# An antibody Fv against an HTH arsR-type protein

The target is an HTH arsR-type domain-containing protein from Methanobacterium.

Target sequence: MTVVLRELLGDSTKLSVLEELIERWGEPLTVDEIASISEVPVDVARDHLRELEAIGIVVASDEKYTLNKRDERAKALQILENEEYVRIAENSLKS

Starting Fv, with its heavy (H:) and light (L:) chains each numbered sequentially: VH: EVQLVESGGGLVQPGGSLRLSCAASGFTFSDFDFSWVRQAPGKGLEWVSVIYTNGNTKYADSVKGRFTISRHNSKNTLYLQMNSLRAEDTAVYYCARLHLVLNVWGQGTTVTVSS VL: DIVMTQSPSFLSASVGDRVTITCRASQGINKMRLAWYQQKPGKAPKLLIYAGSKLRSGVPSRFSGSGSGTEFTLTISSLQPEDFATYYCQQSRRGDPITFGQGTKLEIK

Structure prediction before any mutation:
């Protein structure tokens, strides 16, 4: 399952990239690493990361990108993803 | 009921090949990822391979290049083709359904690689 | 690969004891990706705890999971004879190979 928040927010490659950064809370990753993990083309991942950096939810340093852990939107997304993760996991245990 | 049943284990000589099957029932097979996990006699659990719903695969380094995981969604069946078998591949092989965790396990099938 | 290291590897305890098993990850993981399994001799592993701390339905409330980052624990609050088993932690961070701890064999005195 590539996107945990899909049912709530819809499918998008930007959401896939963002979820992988949340998954690796505070781990700096290159564009290539993020593209590979999120299963998104490198050019698409690069564009998303620059957009996310522009609004401050992602921080870039030395060609690596890190989720901005102090951003309240990042914290909120982690809580939301965790709640959806539990719901999905519990539903799969019932089937 | 949700169920996984492995088959195809047996005794095989080093360098030989064996194909394991895992028959699934009680759920929509195509919605789930699957893993093979093995356990050598008296040892711990070792992840072997995963196949995702999109068909992508990953392998443990110990089996890469020798084992091939595959799925046939219309037959509700998972496979593990094991080539160039070695004594250290001797184990009980479990198939397991992956949905965030390995939440359904089969009973296992035993592979013994011996001269 | 994310290496999962359990301690202790072997534990002997009495009925009624509180037992704690520790699992350390070689790098930080989202606790939602952490699970605990119980395996009795001759049987397939059983999922006990998922998402770090959620009990699978039917698992006794004496079992609990906690932790975050790199350190996770499984606790049995009052050990029972049927808890004799081997316990494994497991991580399933997306994009990484699934890895298990080496296991903790729990014997009841």
């Amino acid at each position: 399952m590539t996107v945990v928040l899909r049912e709530l927010l819809g499918d998008s490659t930007k959401l896939s990239v963002l979820e992988e950064l949340i998954e690796r809370w505070g781990e700096p990753l290159t564009v290539d690493e993020i593209a590979s993990i999120s299963e998104v083309p490198v050019d698409v991942a690069r564009d998303h990361l620059r957009e996310l950096e522009a609004i401050g939810i992602v921080v870039a340093s030395d060609e690596k990108y890190t989720l901005n852990k102090r951003d309240e939107r990042a914290k909120a997304l982690q809580i939301l993803e965790n709640e959806e993760y539990v719901r999905i996991a519990e539903n799969s245990l019932k089937s | 009921e949700v169920q996984l049943v492995e088959s195809g284990g047996g005794l095989v000589q080093p360098g030989g090949s064996l194909r394991l099957s895992c028959a699934a029932s009680g759920f929509t097979f195509s919605d789930f990822d699957f893993s093979w996990v093995r356990q050598a006699p008296g040892k711990g659990l070792e992840w072997v391979s995963v196949i995702y719903t999109n068909g992508n695969t990953k392998y443990a380094d110990s089996v890469k290049g020798r084992f091939t995981i595959s799925r046939h969604n219309s037959k509700n069946t998972l496979y593990l083709q094991m080539n160039s078998l070695r004594a250290e591949d001797t184990a009980v092989y479990y198939c397991a359904r992956l949905h965030l965790v390995l939440n359904v396990w089969g009973q296992g099938t035993t592979v013994t690689v011996s001269s | 690969d994310i290496v999962m290291t359990q301690s202790p590897s072997f534990l002997s305890a009495s009925v009624g004891d509180r037992v704690t098993i520790t699992c350390r990850a070689s790098q930080g993981i989202n606790k939602m990706r952490l699970a605990w399994y119980q395996q009795k001799p001759g049987k397939a592993p059983k999922l006990l705890i998922y998402a770090g701390s959620k009990l699978r339905s039917g698992v006794p409330s004496r079992f609990s999971g906690s932790g975050s980052g790199t350190e996770f624990t499984l606790t049995i609050s009052s050990l029972q004879p049927e808890d004799f088993a081997t316990y494994y932690c497991q991580q399933s961070r997306r994009g990484d190979p699934i890895t298990f701890g080496q296991g903790t064999k729990l014997e009841i005195k």

Every structure and binding effect described here is a computed prediction, with no measurement behind it.

## CDR-H3, CDR-L1 and the light-chain framework

H:L100Q in CDR-H3 and L:M32Y in CDR-L1, made together, raise predicted binding over the starting design. H:Q100 keeps the leucine's backbone hydrogen bond to target Y85 and its packing against Y85 and I88, and also reaches A89. L:M32 rests against target N82 and Y85, with a backbone hydrogen bond to the latter, whereas L:Y32 lies over N82 and V86. L:S92 now hydrogen-bonds to Y85. Broader coverage of this helical surface may explain the gain, though neither replacement can be credited alone. The mutant becomes the parent, the best design so far, on which further replacements are made.

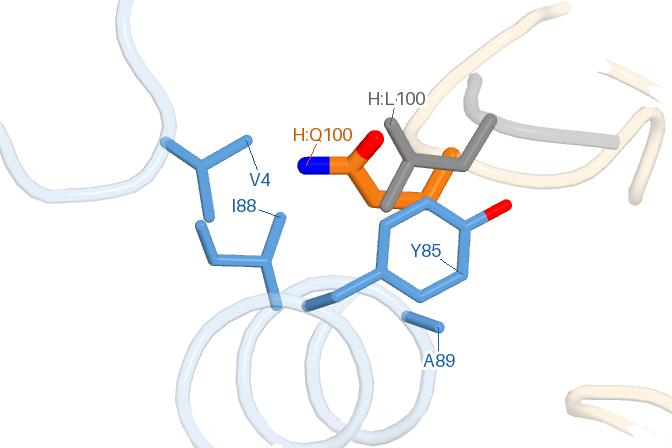
H:L100Q near target Y85, I88 and A89, with the old side chain in gray, the new one in orange and target residues in blue. The close-ups each come from a single predicted structure, whose polar contacts are dashed; only those that persist from model to model count as bonds in the text.

Owing to L:Y50E, in the light-chain framework, the modelled complex weakens sharply. The tyrosine lies against target A89, E90 and L93 and hydrogen-bonds to E90, while the glutamate makes no lasting contact. Trading a broad ring for a negative charge beside E90 probably costs packing and adds repulsion. The binder also shifts its pose, with H:T28 and H:D31 meeting target S92 as H:R97 and H:H99 lose their contacts with it.

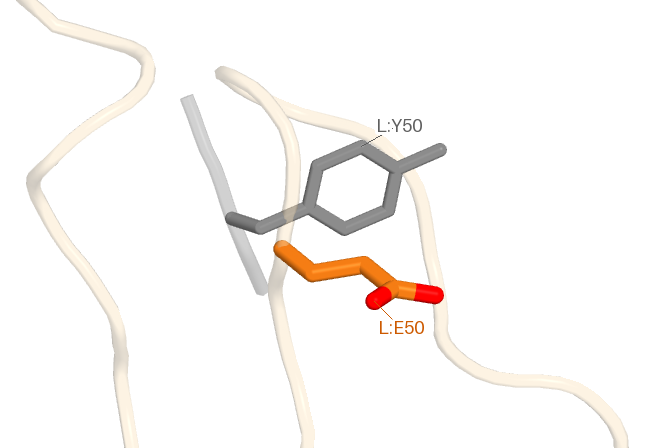
L:Y50E, with the old binder laid onto the new pose and no target residue close enough to draw.

## CDR-L3

In CDR-L3, L:R93H is predicted to be a strongly affinity-reducing change. The arginine lies along target E23 and R24 and forms a salt bridge with E27, despite the like charge of R24 close by. Histidine hydrogen-bonds to E23 and R24 but loses E27. It is shorter and mostly uncharged, and its new hydrogen bonds apparently cannot stand in for the salt bridge.

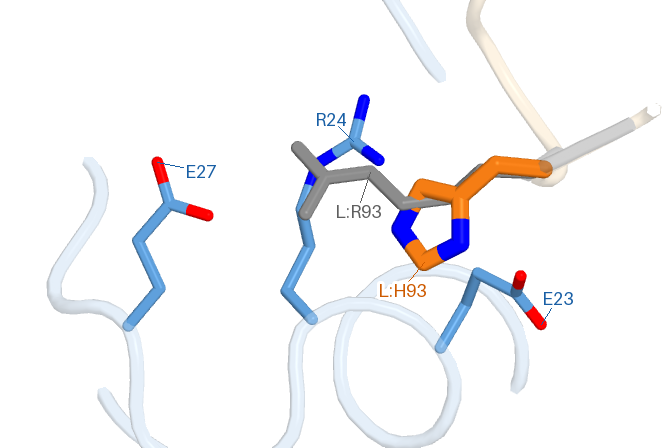
L:R93H beside target E23, R24 and E27.

Put simply, L:S92I with L:R93V should make this binder stick much less tightly, according to the prediction. Isoleucine has no hydroxyl to maintain the serine's hydrogen bond to target Y85. Valine only grazes E23 and R24 and cannot pair with E27, and L:R33 also stops resting against E23. Losing L:R93 could be enough to explain the drop, so the cost of L:S92I is unknown.

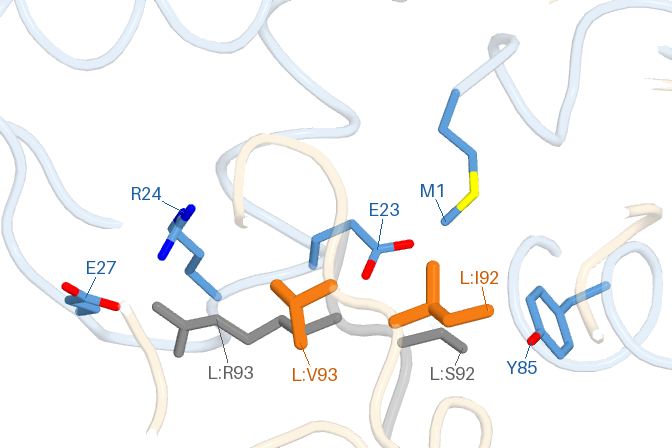
L:S92I and L:R93V with target E23, R24, E27 and Y85.

After L:Y50H in the framework and L:R94Y in CDR-L3, the binder is expected to bind more loosely. L:H50 still touches target E90 and L93, but gives up A89 and the hydrogen bond to E90. In the parent, L:R94 forms salt bridges with target E19, E20 and E81 and hydrogen-bonds to the backbone of T2. Tyrosine trades these for hydrogen bonds to E39 and the M1 backbone. A neutral ring seems a poor match for so acidic a pocket, although either replacement may contribute.

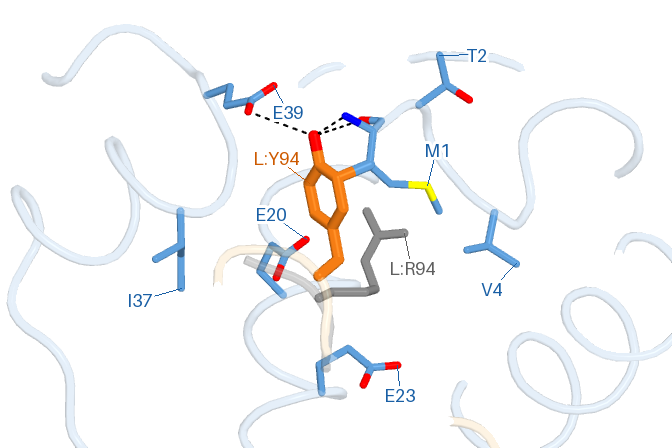
L:R94Y among target M1, T2, E20, E23 and E39.

L:G95S, one step further along the loop, leaves predicted binding about level with the parent. Glycine only brushes target M1, E20 and R24. Serine hydrogen-bonds to E20 and the backbone of I37 and nestles against I37, while L:R94 loses its salt bridge to E81. A small polar side chain seems to fit without any net benefit, and the parent keeps its glycine.

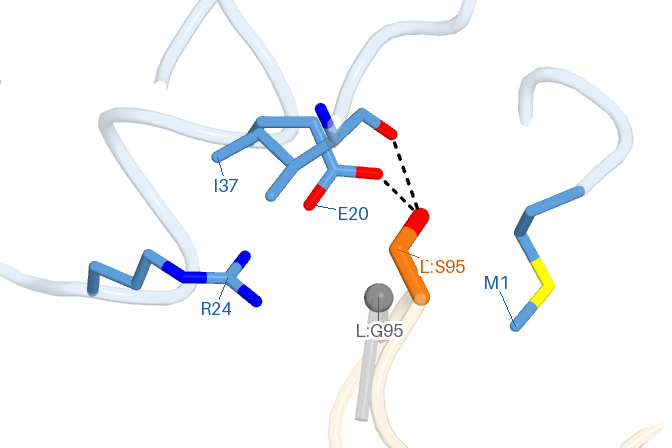
L:G95S near target M1, E20, R24 and I37.

Owing to L:G95F at the same position, the complex is predicted to weaken. Phenylalanine presses against target M1, E20 and I37, and L:R94 loses its own contact with M1. More contact is not automatically better. Since serine is tolerated, the likely trouble is bulk, with the ring crowding the neighboring arginine and covering a charged glutamate.

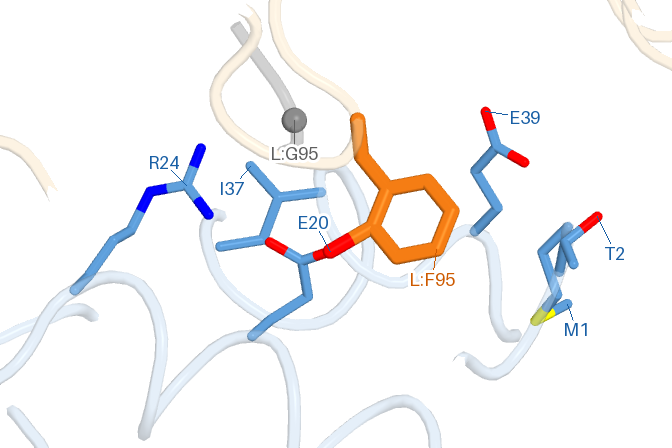
L:G95F among target M1, E20, R24 and I37.

## CDR-H2 and CDR-L1

H:T53G, in CDR-H2, is computed to be a roughly affinity-neutral change. The threonine makes only glancing contact with target T2, and glycine has no persistent contact, so there is little to lose at this edge of the interface. The L:R94 salt bridge to E81 disappears again, suggesting that it matters little. The parent stays as it is.

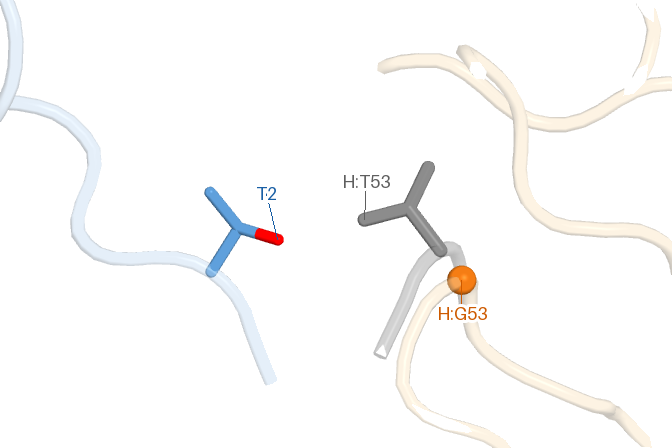
H:T53G next to target T2.

Put simply, L:Y32H in CDR-L1 is predicted to make the binder stick far less tightly. Tyrosine covers target N82 and V86, whereas histidine hydrogen-bonds to N82 and leans on N82 and Y85, leaving V86. Other links go too: the hydrogen bond from L:N30 to N82, the salt bridge from L:R33 to E81 and the backbone hydrogen bond from L:R94 to E23. The larger ring may both cover a greasy spot and help seat the surrounding loops.

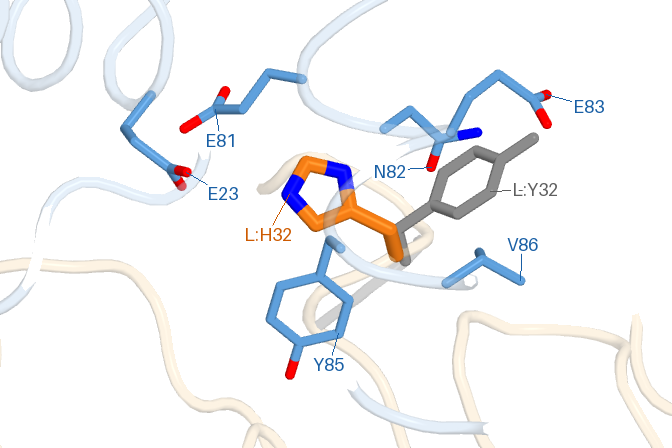
L:Y32H near target E81, N82, Y85 and V86.

After L:Y32K and L:R94I, in CDR-L1 and CDR-L3, the modelled binder likely binds more loosely. Lysine also leaves target V86 for Y85, but forms salt bridges with E23 and E81, while L:R33 loses its bridge to E81. Isoleucine keeps only a backbone hydrogen bond to R24 from the arginine's whole network. The new charge pairs apparently do not cover these losses, though the two replacements cannot be judged separately.

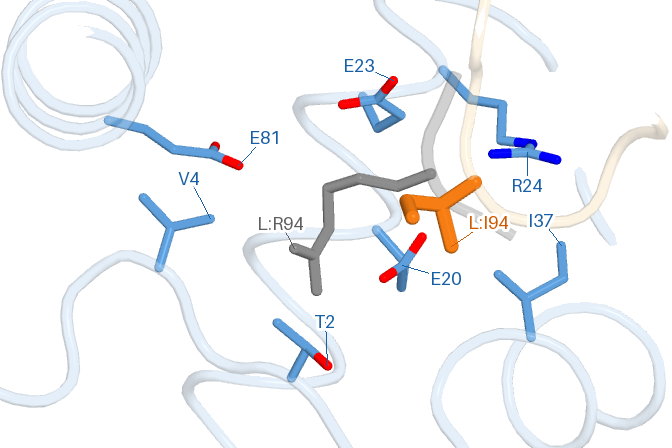
L:R94I with target T2, E20, E23, R24 and E81.

L:R33I, in CDR-L1, brings predicted binding down from the parent. The arginine does two jobs, lying against target Y85 and E23 and forming salt bridges with E23 and E81. Isoleucine retains only the Y85 contact. Hydrogen bonds from L:S92 to Y85 and from L:R94 to T2 and E23 also vanish, so the charge may help hold CDR-L3 in place.

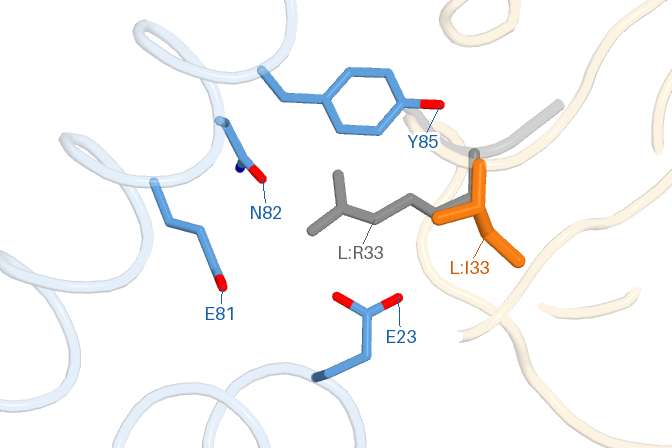
L:R33I beside target E23, E81 and Y85.

## CDR-H3 and the light-chain arginines

Owing to H:H99K, in CDR-H3, the complex is predicted to strengthen. Lysine sits against target I88 and S92, just as histidine does. Elsewhere, H:R97 gains a hydrogen bond to the backbone of S95, and L:R94 lets go of E81. The direct contacts do not explain the gain, though a flexible side chain may let the loop settle better, and a positive charge may suit this acidic target. This mutant is the new parent.

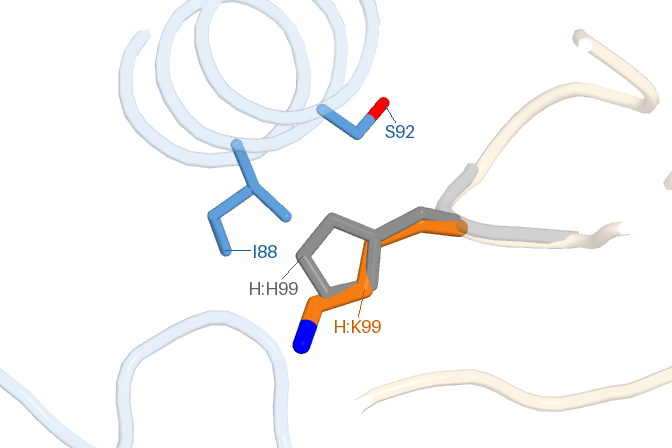
H:H99K against target I88 and S92.

On this parent, L:R93L in CDR-L3 is modelled as a strongly affinity-reducing change. Leucine still touches target E23 but loses R24 and the salt bridge to E27, and L:S92 loses its hydrogen bond to Y85. Histidine, valine and leucine all miss E27, which points to arginine's reach and charge as what this position needs.

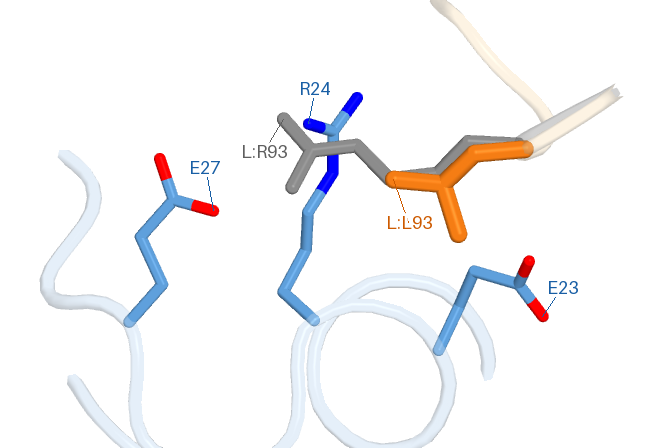
L:R93L beside target E23, R24 and E27.

Put simply, L:R33V in CDR-L1 is expected to make the binder stick less tightly. Like isoleucine, valine stays against target Y85 but gives up the salt bridges to E23 and E81, and L:R94 loses contact with E23. A new hydrogen bond from L:Q27 to target E27 does not appear to compensate. Hydrophobic contact alone seems insufficient here.

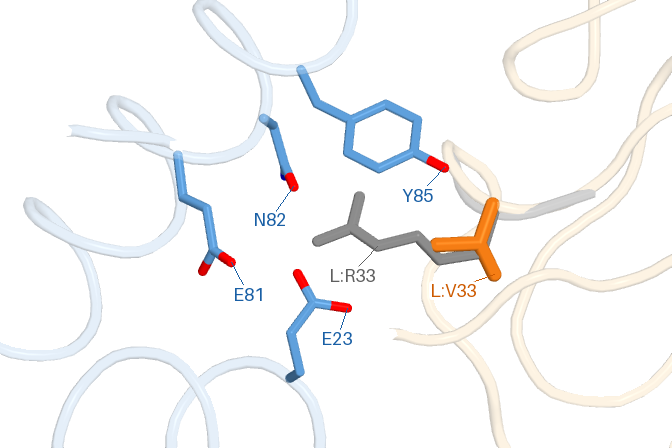
L:R33V near target E23, E81 and Y85.

After H:R97G and H:Q100I, both in CDR-H3, the binder is predicted to bind much more loosely. The arginine hydrogen-bonds to the backbone of target S92 and S95, at the end of the chain, and glycine has no side chain to do so. Isoleucine keeps the packing on Y85 and I88 but loses A89 and the backbone hydrogen bond to Y85. H:K99 also slips off S92 and lies near the like charge of target R6. The whole loop's grip seems disturbed, with each replacement's share unknown.

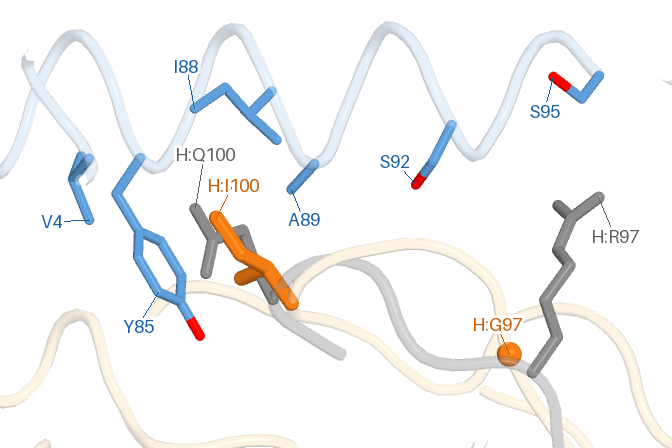
H:R97G and H:Q100I along target Y85, I88, A89, S92 and S95.

L:R33N in CDR-L1 with L:D96Y in CDR-L3 sends predicted binding far below the parent. Asparagine scarcely reaches target E23 and Y85 and forms no salt bridge. Tyrosine exchanges the aspartate's salt bridge to R24 for packing against it and a hydrogen bond to E27, while L:R93 and L:R94 each lose a contact with E23. The drop exceeds that of L:R33I or L:R33V, which could reflect the weaker Y85 contact, the lost R24 charge pair, or both.

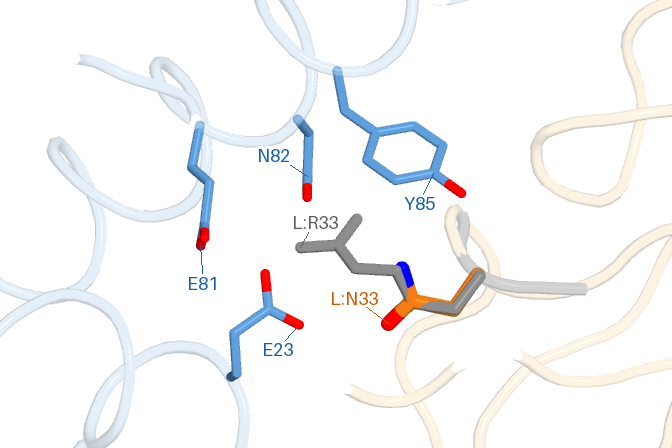
L:R33N near target E23, E81 and Y85.

## The whole interface

The best design carries H:L100Q, L:M32Y and H:H99K. It is predicted to bind much better than the starting Fv, with a confidently modelled interface.

Final sequence: VH: EVQLVESGGGLVQPGGSLRLSCAASGFTFSDFDFSWVRQAPGKGLEWVSVIYTNGNTKYADSVKGRFTISRHNSKNTLYLQMNSLRAEDTAVYYCARLKQVLNVWGQGTTVTVSS VL: DIVMTQSPSFLSASVGDRVTITCRASQGINKYRLAWYQQKPGKAPKLLIYAGSKLRSGVPSRFSGSGSGTEFTLTISSLQPEDFATYYCQQSRRGDPITFGQGTKLEIK

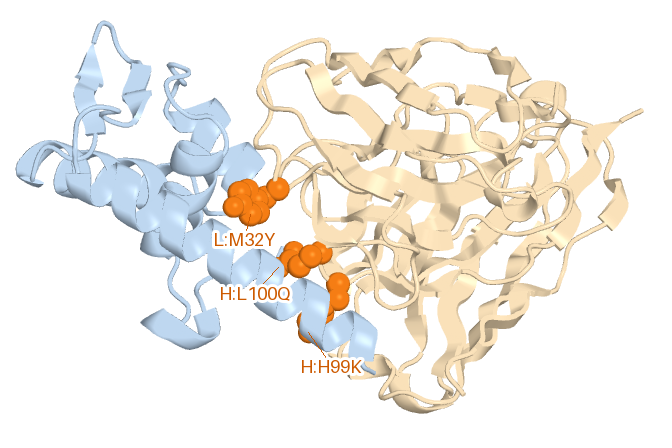
The final complex, with the target in pale blue, the binder in pale orange and side chains that differ from the start as orange spheres.

The predictions favor long, positively charged side chains facing the target's glutamates. The clearest case is L:R93, which reaches E27. L:R33 pairs with E23 and E81, and L:R94 with E19 and E20, although L:R94 is only ever replaced alongside another residue. The same caveat applies to L:D96, which offers a negative charge to target R24.

Along the target's helical stretch from N82 to L93, the predictions favor broad aromatic coverage, with L:Y32 over N82 and V86 and L:Y50 over A89, E90 and L93. Beside them, the preferred CDR-H3 has long polar side chains, with H:K99 and H:Q100 lying on the helix and H:R97 bonding to the backbone of S92 and S95.

H:T53 tolerates glycine and L:G95 tolerates serine, with no predicted gain. The changes to avoid are an acid facing E90, a bulky ring at L:G95, histidine in place of L:Y32, and shorter, neutral replacements for the light-chain arginines, even ones that bring new hydrogen bonds.